# Nanobody design against 3-deoxy-manno-octulosonate cytidylyltransferase

Target sequence, from Gammaproteobacteria: MSFIVIIPARYSSSRLPGKPLVDIGGKPMIQRVYELAEKSKADEVYIATDHNDIIDCCSSFGAKALMTKANTLQEQIELLKFQSY

Starting nanobody, numbered sequentially along the chain: QVQLQESGGGLVQTGGSLRLSCKASGRTSSIYGTAWSRQAPGKQREFVASISSTGPSTYYSGSVKGRFTVSRDNAKETVYLQMNDLKPEDSAVYYCAAIKPVTLGGTDVYGLYWGRGTQVTVSS

Computed backbone of the complex, before any changes:
Amino acid sequence: MSFIVIIPARYSSSRLPGKPLVDIGGKPMIQRVYELAEKSKADEVYIATDHNDIIDCCSSFGAKALMTKANTLQEQIELLKFQSY
Amino acid sequence: QVQLQESGGGLVQTGGSLRLSCKASGRTSSIYGTAWSRQAPGKQREFVASISSTGPSTYYSGSVKGRFTVSRDNAKETVYLQMNDLKPEDSAVYYCAAIKPVTLGGTDVYGLYWGRGTQVTVSS
Repeated sequence: MSFIVIIPARYSSSRLPGKPLVDIGGKPMIQRVYELAEKSKADEVYIATDHNDIIDCCSSFGAKALMTKANTLQEQIELLKFQSY
Repeated sequence: QVQLQESGGGLVQTGGSLRLSCKASGRTSSIYGTAWSRQAPGKQREFVASISSTGPSTYYSGSVKGRFTVSRDNAKETVYLQMNDLKPEDSAVYYCAAIKPVTLGGTDVYGLYWGRGTQVTVSS
């Protein structure tokens, strides 16, 4: 059985705009989450975001990040678009 | 974890109909949504249709809108794809996929799981 991991990373999602970019011990928070996901048995790992700053940050550490629409149902739809092989 | 089994594929003439089934088993209680995708030889996999786990919310690609209908039977843990007015360009392996939350080291992410697929062939 195949699966992929999709990491949601919203700039404007809540109480702390830019939270995925916050430095955690020398690395952005999103990089820390990505490194944990890379240790999984997933076929692929993607970051789904709503902001170009997060795209640029993810690019700097080699992660695949994609722009997605912002709502729960639409987020589910956007996650399904990340099926690849 | 969750396991998906597609069925209902086959050979059909242009203009015909088929209904695909996606039976979910295993850890199904947290599935947020189910989607159908398809892949023709030499092509990238493309989105077909999706349905939320709790409501009537459905989405369709432009190429199938008006011809295909996705539905869910929660008692059977099965999602269906009714395909009407089939065309040769609909020929593909059809996959169902489930989306559910996954916790990695205390962080919630999404897992997207899919089955082995079912072949649909539409003859001219």

All structures and effects of sequence changes are inferred from computational predictions, not measured.

## Val109→Ala, Leu112→Trp, Tyr113→Asp

For predicted binding, these CDR3 replacements are harmful. In the baseline, binder Val109 contacts target Val5 and Ile7, Leu112 contacts target Ile4 and Leu80, and Tyr113 contacts target Met1 and Phe3. The variant cannot be placed reliably, so the cause is unclear, though all three replacements alter the size or polarity of a hydrophobic contact.

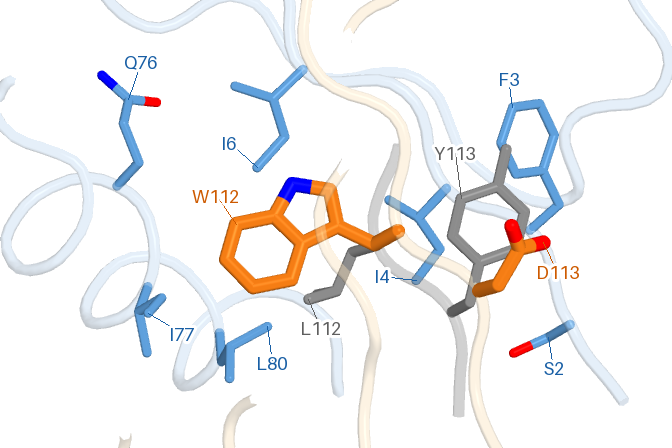
Leu112→Trp and Tyr113→Asp near target Phe3, Ile4 and Leu80, with old side chains gray, new ones orange and target residues blue. Each close-up shows one of several predicted models, with close polar atoms joined by dashes; the text counts only contacts that most of the models share.

## Leu104→Ile, Leu112→Ser

Once these CDR3 replacements are made, the modelled interaction is undermined. Binder Ile104 adds target Val5 and Leu36 to leucine's contact with Ala37. Ser112 keeps the backbone hydrogen bond to target Ile4 but loses the packing against Ile4 and Leu80, and the pose shifts. Serine is plausibly too small and polar for this site.

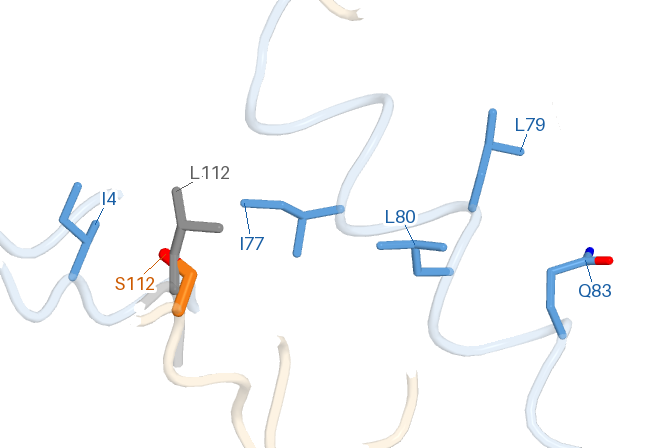
Leu112→Ser near target Ile4 and Leu80.

## Leu104→His, Asp108→Met

Following these CDR3 replacements, the complex is predicted to be less stable. Binder His104 leaves target Ala37 for Leu36 and Ser40, hydrogen-bonding to the Leu36 backbone. Met108, like aspartate, only grazes target Pro8. A polar ring at 104 or an exposed hydrophobic chain at 108 could be responsible.

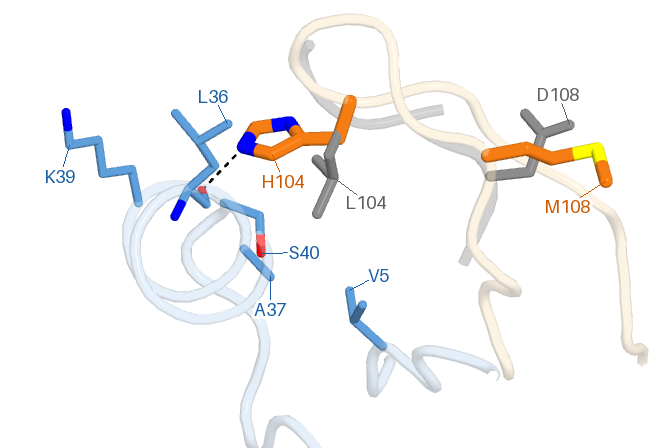
Leu104→His and Asp108→Met with target Leu36, Ala37 and Ser40.

## Asp108→Asn, Tyr110→Asn

Our model suggests that these CDR3 replacements leave recognition of the target essentially unaffected. Binder Asn108 remains at the edge of target Pro8. Asn110 keeps the backbone hydrogen bond to target Ile6 and trades tyrosine's packing against Pro8 for a hydrogen bond to Gln76, which may compensate. The baseline stays.

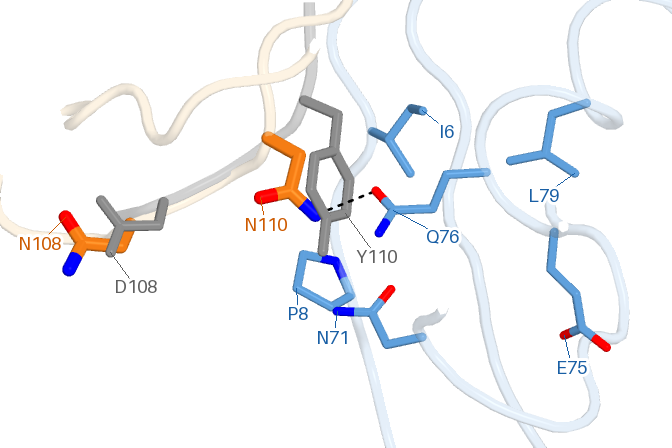
Tyr110→Asn and Asp108→Asn near target Ile6, Pro8 and Gln76.

## Tyr32→Leu, Val109→Met

For predicted binding, this pair is inconsequential and is not kept. In CDR1, binder Leu32 gives up tyrosine's faint contact with target Gln76. Met109 retains target Val5 and Ile7 and also reaches Ala37, so this hydrophobic site seems to accommodate a longer, flexible chain. Binder Ile99 meanwhile loses target Gln76.

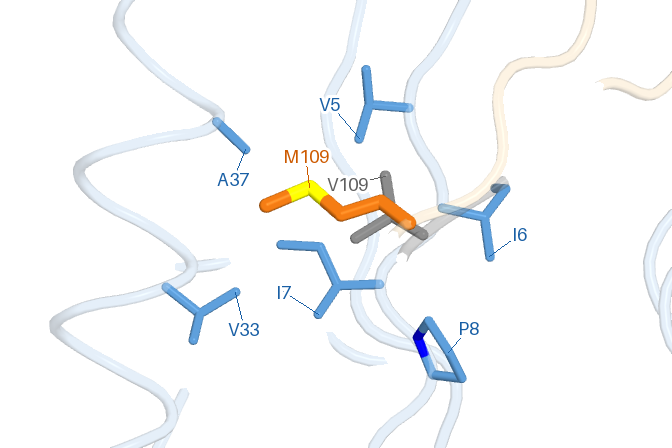
Val109→Met with target Val5, Ile7 and Ala37.

## Val109→Leu, Tyr110→Ala

Once these replacements are made, the modelled interaction is severely undermined. In the baseline, binder Val109 and Tyr110 lie along target Val5 to Pro8. The variant has no dependable pose to explain the drop. Reshaping one side chain while truncating its neighbour may unsettle this strand pairing.

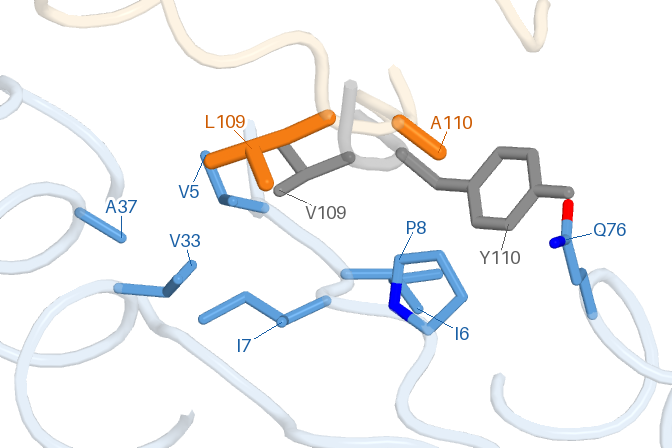
Val109→Leu and Tyr110→Ala beside target Val5, Ile6, Ile7 and Pro8.

## Leu104→Pro, Tyr113→Leu

Following these replacements, the predicted complex is much less stable. Baseline Leu104 contacts target Ala37, and Tyr113 contacts target Met1 and Phe3, but the variant's placement is too uncertain for comparison. Proline may distort CDR3, or leucine may be a poor substitute for a ring beside target Phe3.

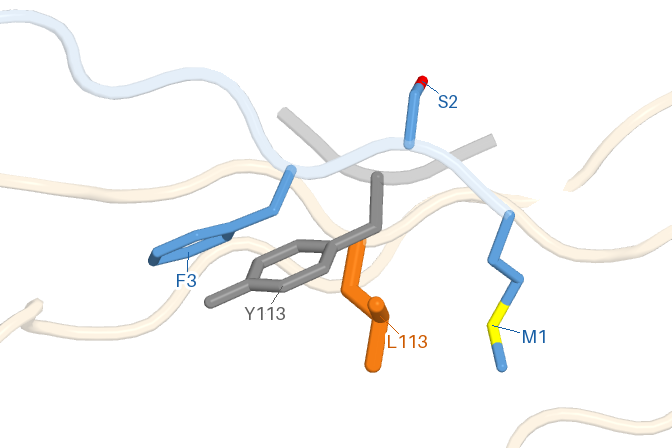
Tyr113→Leu near target Met1 and Phe3.

## Ile99→Leu, Asp108→Asn

Our model suggests that this CDR3 pair enhances recognition, and it becomes the baseline. Binder Leu99 keeps isoleucine's contact with target Gln76 and adds Leu73, while Asn108 still only skims target Pro8. Asn108 brought no gain alongside Asn110, so leucine's different branching is the likelier cause, although it is not tested alone.

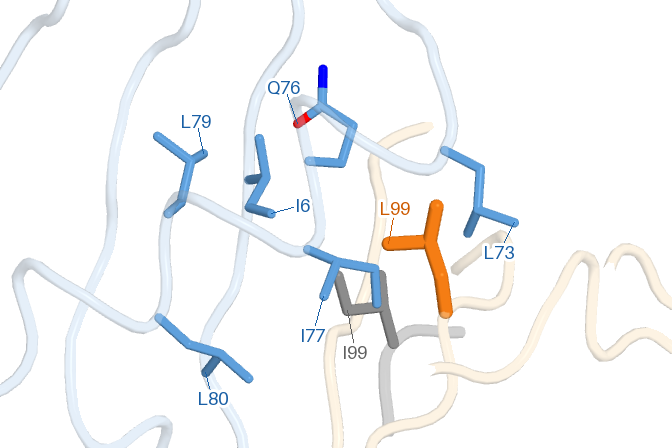
Ile99→Leu with target Leu73 and Gln76.

## Leu104→Ile, Val109→Trp

For predicted binding, these replacements are harmful. Binder Ile104 again extends from target Ala37 to Val5 and Leu36. Trp109 keeps target Ile7 and Pro8 but exchanges Val5 for Val33, which binder Thr107 no longer touches. The bulky indole may crowd its neighbour out.

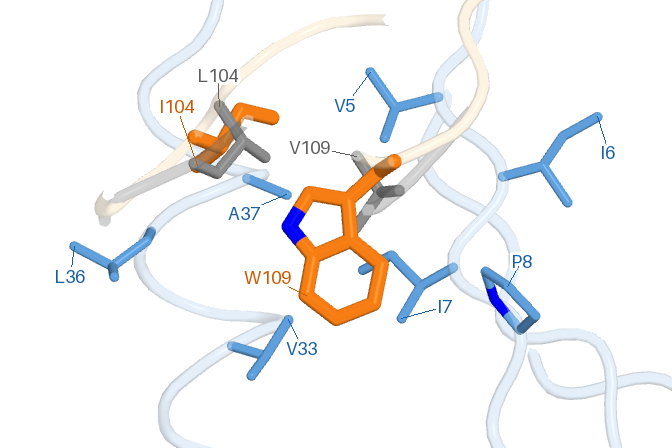
Val109→Trp and Leu104→Ile with target Val5, Ile7, Val33 and Ala37.

## Tyr110→Lys, Gly111→Asn

Once these CDR3 replacements are made, the modelled interaction is about as strong as in the baseline, which stays. Binder Lys110 holds the backbone bond to target Ile6, its side chain moving from Pro8 to Gln76. Asn111 contacts target Phe3, where glycine only brushed Ile4. Preserved backbone pairing may explain the tolerance.

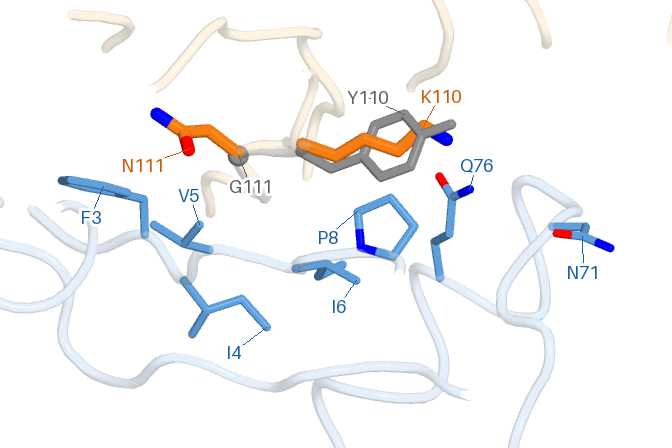
Tyr110→Lys and Gly111→Asn near target Phe3, Ile6 and Gln76.

## Tyr32→Lys, Tyr110→Arg, Tyr113→Phe

Following these replacements, the predicted complex is about equally stable, and none is kept. Binder position 32 stays clear of the target. Arg110 retains tyrosine's contacts and adds others, including hydrogen bonds to target Gln76 and the Ala70 backbone. Phe113 keeps target Phe3 and adds Met1, suggesting the hydroxyl is dispensable. Binder Leu112 loses target Ile6, which may offset these gains.

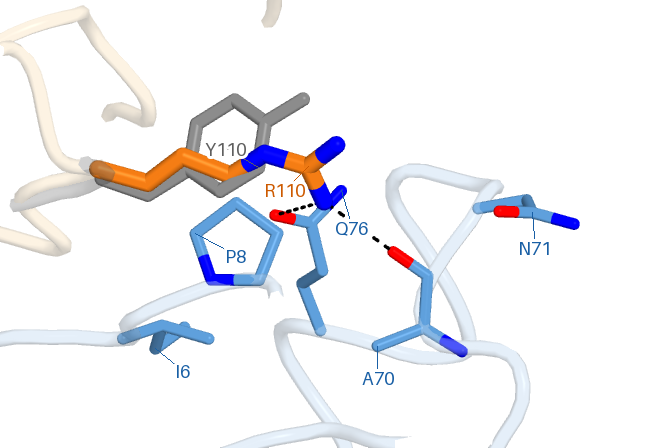
Tyr110→Arg with target Ile6, Pro8, Ala70 and Gln76.

## Gly33→Tyr, Ala35→Val

Our model suggests that these CDR1 replacements hardly affect recognition, so the baseline stays. Binder position 33 remains marginal, grazing target Gln76 instead of Leu73. Val35 contacts target Leu80 where alanine met Ile77. The added bulk seems only to rearrange packing, with binder Phe47 and Leu112 losing target Gln74 and Ile77, respectively.

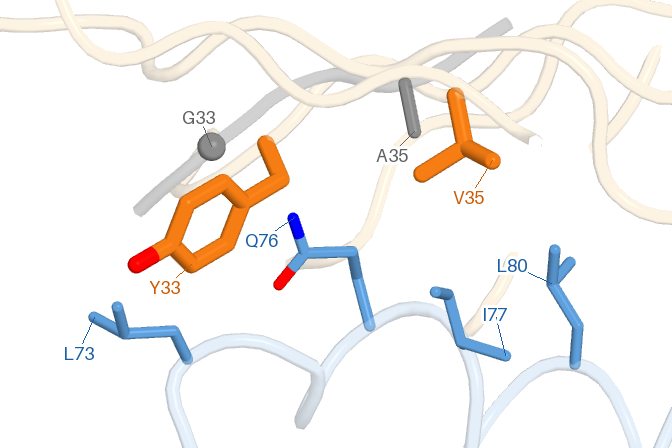
Ala35→Val and Gly33→Tyr near target Leu73, Gln76, Ile77 and Leu80.

## Tyr32→Gln, Thr107→Phe

For predicted binding, this pair is beneficial, and it becomes the baseline. In CDR3, binder Thr107 reached only target Val33, whereas Phe107 spans Met29, Val33 and Leu36. Position 32 makes no lasting contact before or after. The ring's coverage of a hydrophobic helix face probably explains the gain, though the replacements are not separated.

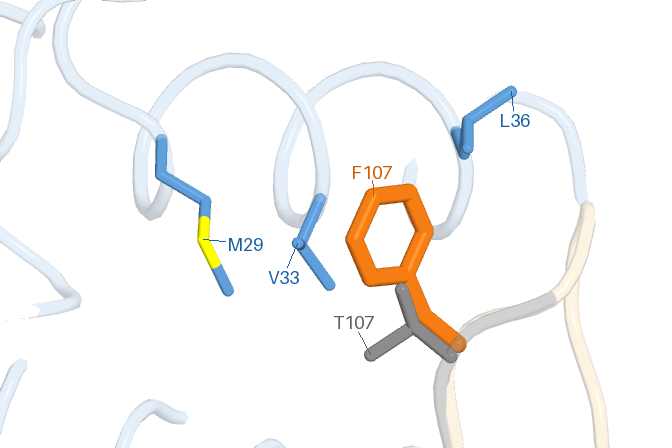
Thr107→Phe with target Met29, Val33 and Leu36.

## Leu104→Ile, Val109→Ala

Once these replacements are made, the modelled interaction is undermined. Binder Ile104 adds target Leu36 to Ala37, while Phe107 loses Leu36. Ala109 keeps target Ile7 but lets go of Val5 and Pro8. Thinner packing across this hydrophobic patch may be the cost, but neither replacement can be singled out.

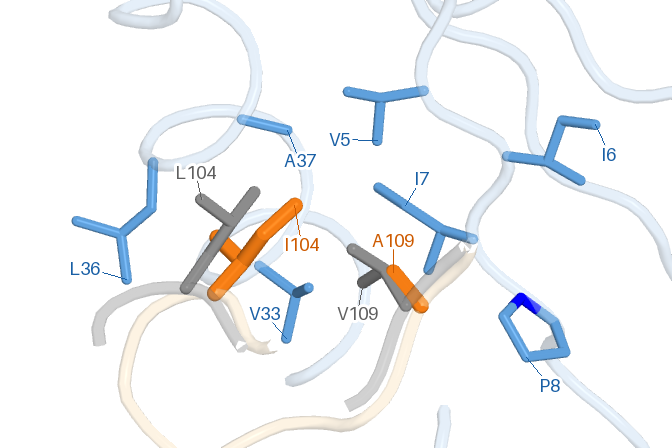
Val109→Ala and Leu104→Ile with target Val5, Ile7, Leu36 and Ala37.

## Asn108→Leu, Tyr110→Thr

Following these replacements, the predicted complex is less stable, despite new binder framework contacts. Binder Leu108 remains peripheral to target Pro8. Thr110 keeps the backbone bond to target Ile6 but loses Pro8 without reaching Gln76, as asparagine, lysine and arginine did. That uncompensated loss, or an exposed leucine, may explain the result.

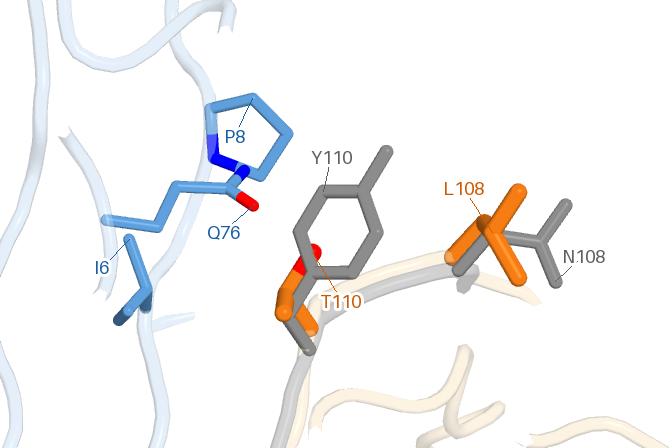
Tyr110→Thr and Asn108→Leu near target Ile6, Pro8 and Gln76.

## Gly33→Pro, Thr34→Ser, Leu104→Ile

Our model suggests that these replacements hinder recognition. In CDR1, binder Pro33 stays off the target like glycine, and Ser34 gains only a faint contact with target Leu80. Ile104 again takes target Leu36 as Phe107 loses it. The contacts give no clear cause, though proline may constrain CDR1 unfavorably.

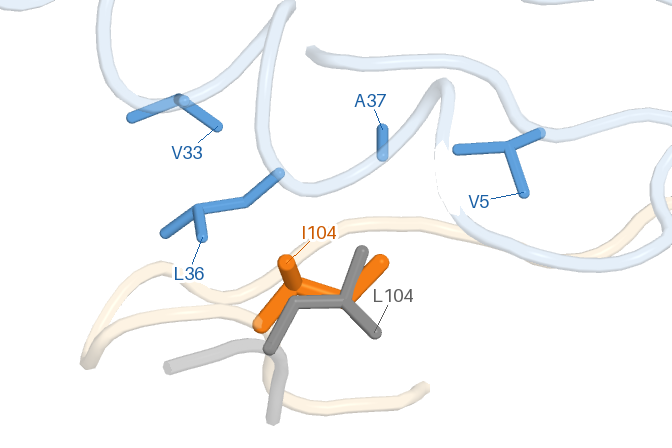
Leu104→Ile near target Val5, Leu36 and Ala37.

## Gly33→Ile, Lys100→Glu, Leu104→Ile

For predicted binding, these replacements are beneficial, and all enter the baseline. Binder Ile33 reaches target Gln76, which glycine did not, while CDR3 position 100 stays out of contact. Ile104 adds target Val5 and Leu36 without displacing Phe107. Binder Leu112 loses its packing against target Ile4, but framework Arg45 gains a hydrogen bond to target Gln83, and Phe47 meets target Ile77 and Leu80. Ile104 also appears in poorer variants, so the credit belongs to the combination.

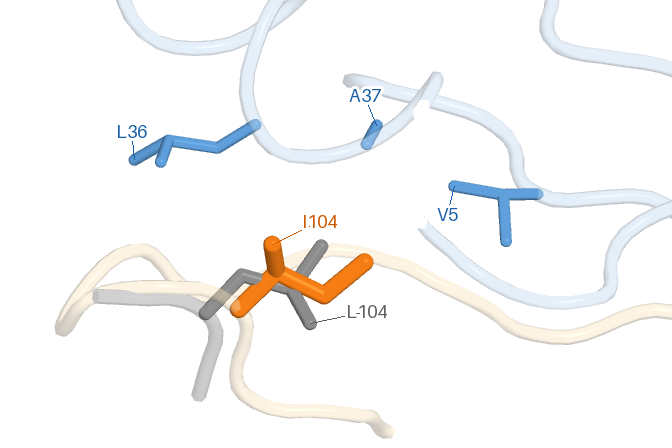
Leu104→Ile with target Val5, Leu36 and Ala37.

## Gln32→Glu, Val109→Ala

Once these replacements are made, the modelled interaction is roughly preserved, and the baseline stays. Binder Gln32 now hydrogen-bonds to target Gln76, and Glu32 does likewise. Ala109 reduces valine's packing against target Val5, Ile7 and Pro8 to glancing contacts. The structure does not explain why this is tolerated here, though the broader interface may make valine less essential.

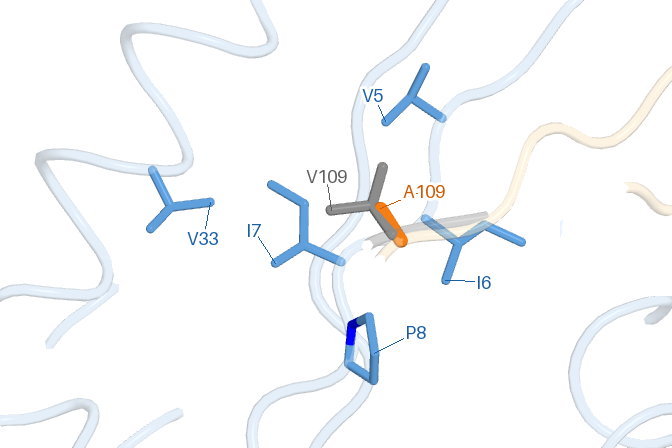
Val109→Ala near target Val5, Ile7 and Pro8.

## What the predictions favor

The best design carries Tyr32→Gln, Gly33→Ile, Ile99→Leu, Lys100→Glu, Leu104→Ile, Thr107→Phe and Asp108→Asn. Its predicted binding is far better than the starting nanobody's, with a confidently modelled interface.

Final sequence: QVQLQESGGGLVQTGGSLRLSCKASGRTSSIQITAWSRQAPGKQREFVASISSTGPSTYYSGSVKGRFTVSRDNAKETVYLQMNDLKPEDSAVYYCAALEPVTIGGFNVYGLYWGRGTQVTVSS

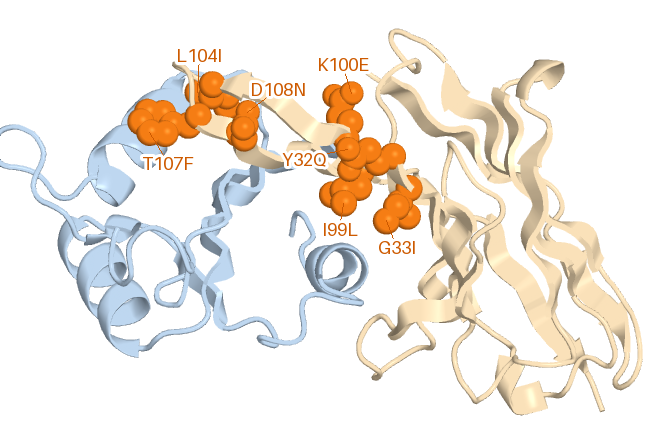
The final complex, with the target pale blue, the binder pale orange and side chains that differ from the start as orange spheres.

The predictions favor a binder that pairs with the target's first strand, through backbone hydrogen bonds from binder Tyr110, Leu112 and Trp114 to target Ile6, Ile4 and Ser2. Along this strand, they favor leucine at 112, an aromatic ring at 113 against target Phe3, and valine or methionine at 109. Position 110 accepts tyrosine or a polar side chain that reaches target Gln76.

Hydrophobic coverage of the neighbouring helices is also favored. Binder Phe107 and an aliphatic residue at 104 cover target Met29, Val33, Leu36 and Ala37. Binder Ile33, Phe47 and Leu99 cover the stretch from target Gln76 to Leu80, with Gln32 and Arg45 adding hydrogen bonds to target Gln76 and Gln83.

The replacements to avoid, each seen only in combination, are proline at binder 33 or 104, histidine at 104, hydrophobic chains at 108, leucine or tryptophan at 109, alanine or threonine at 110, serine or tryptophan at 112, and aspartate or leucine at 113.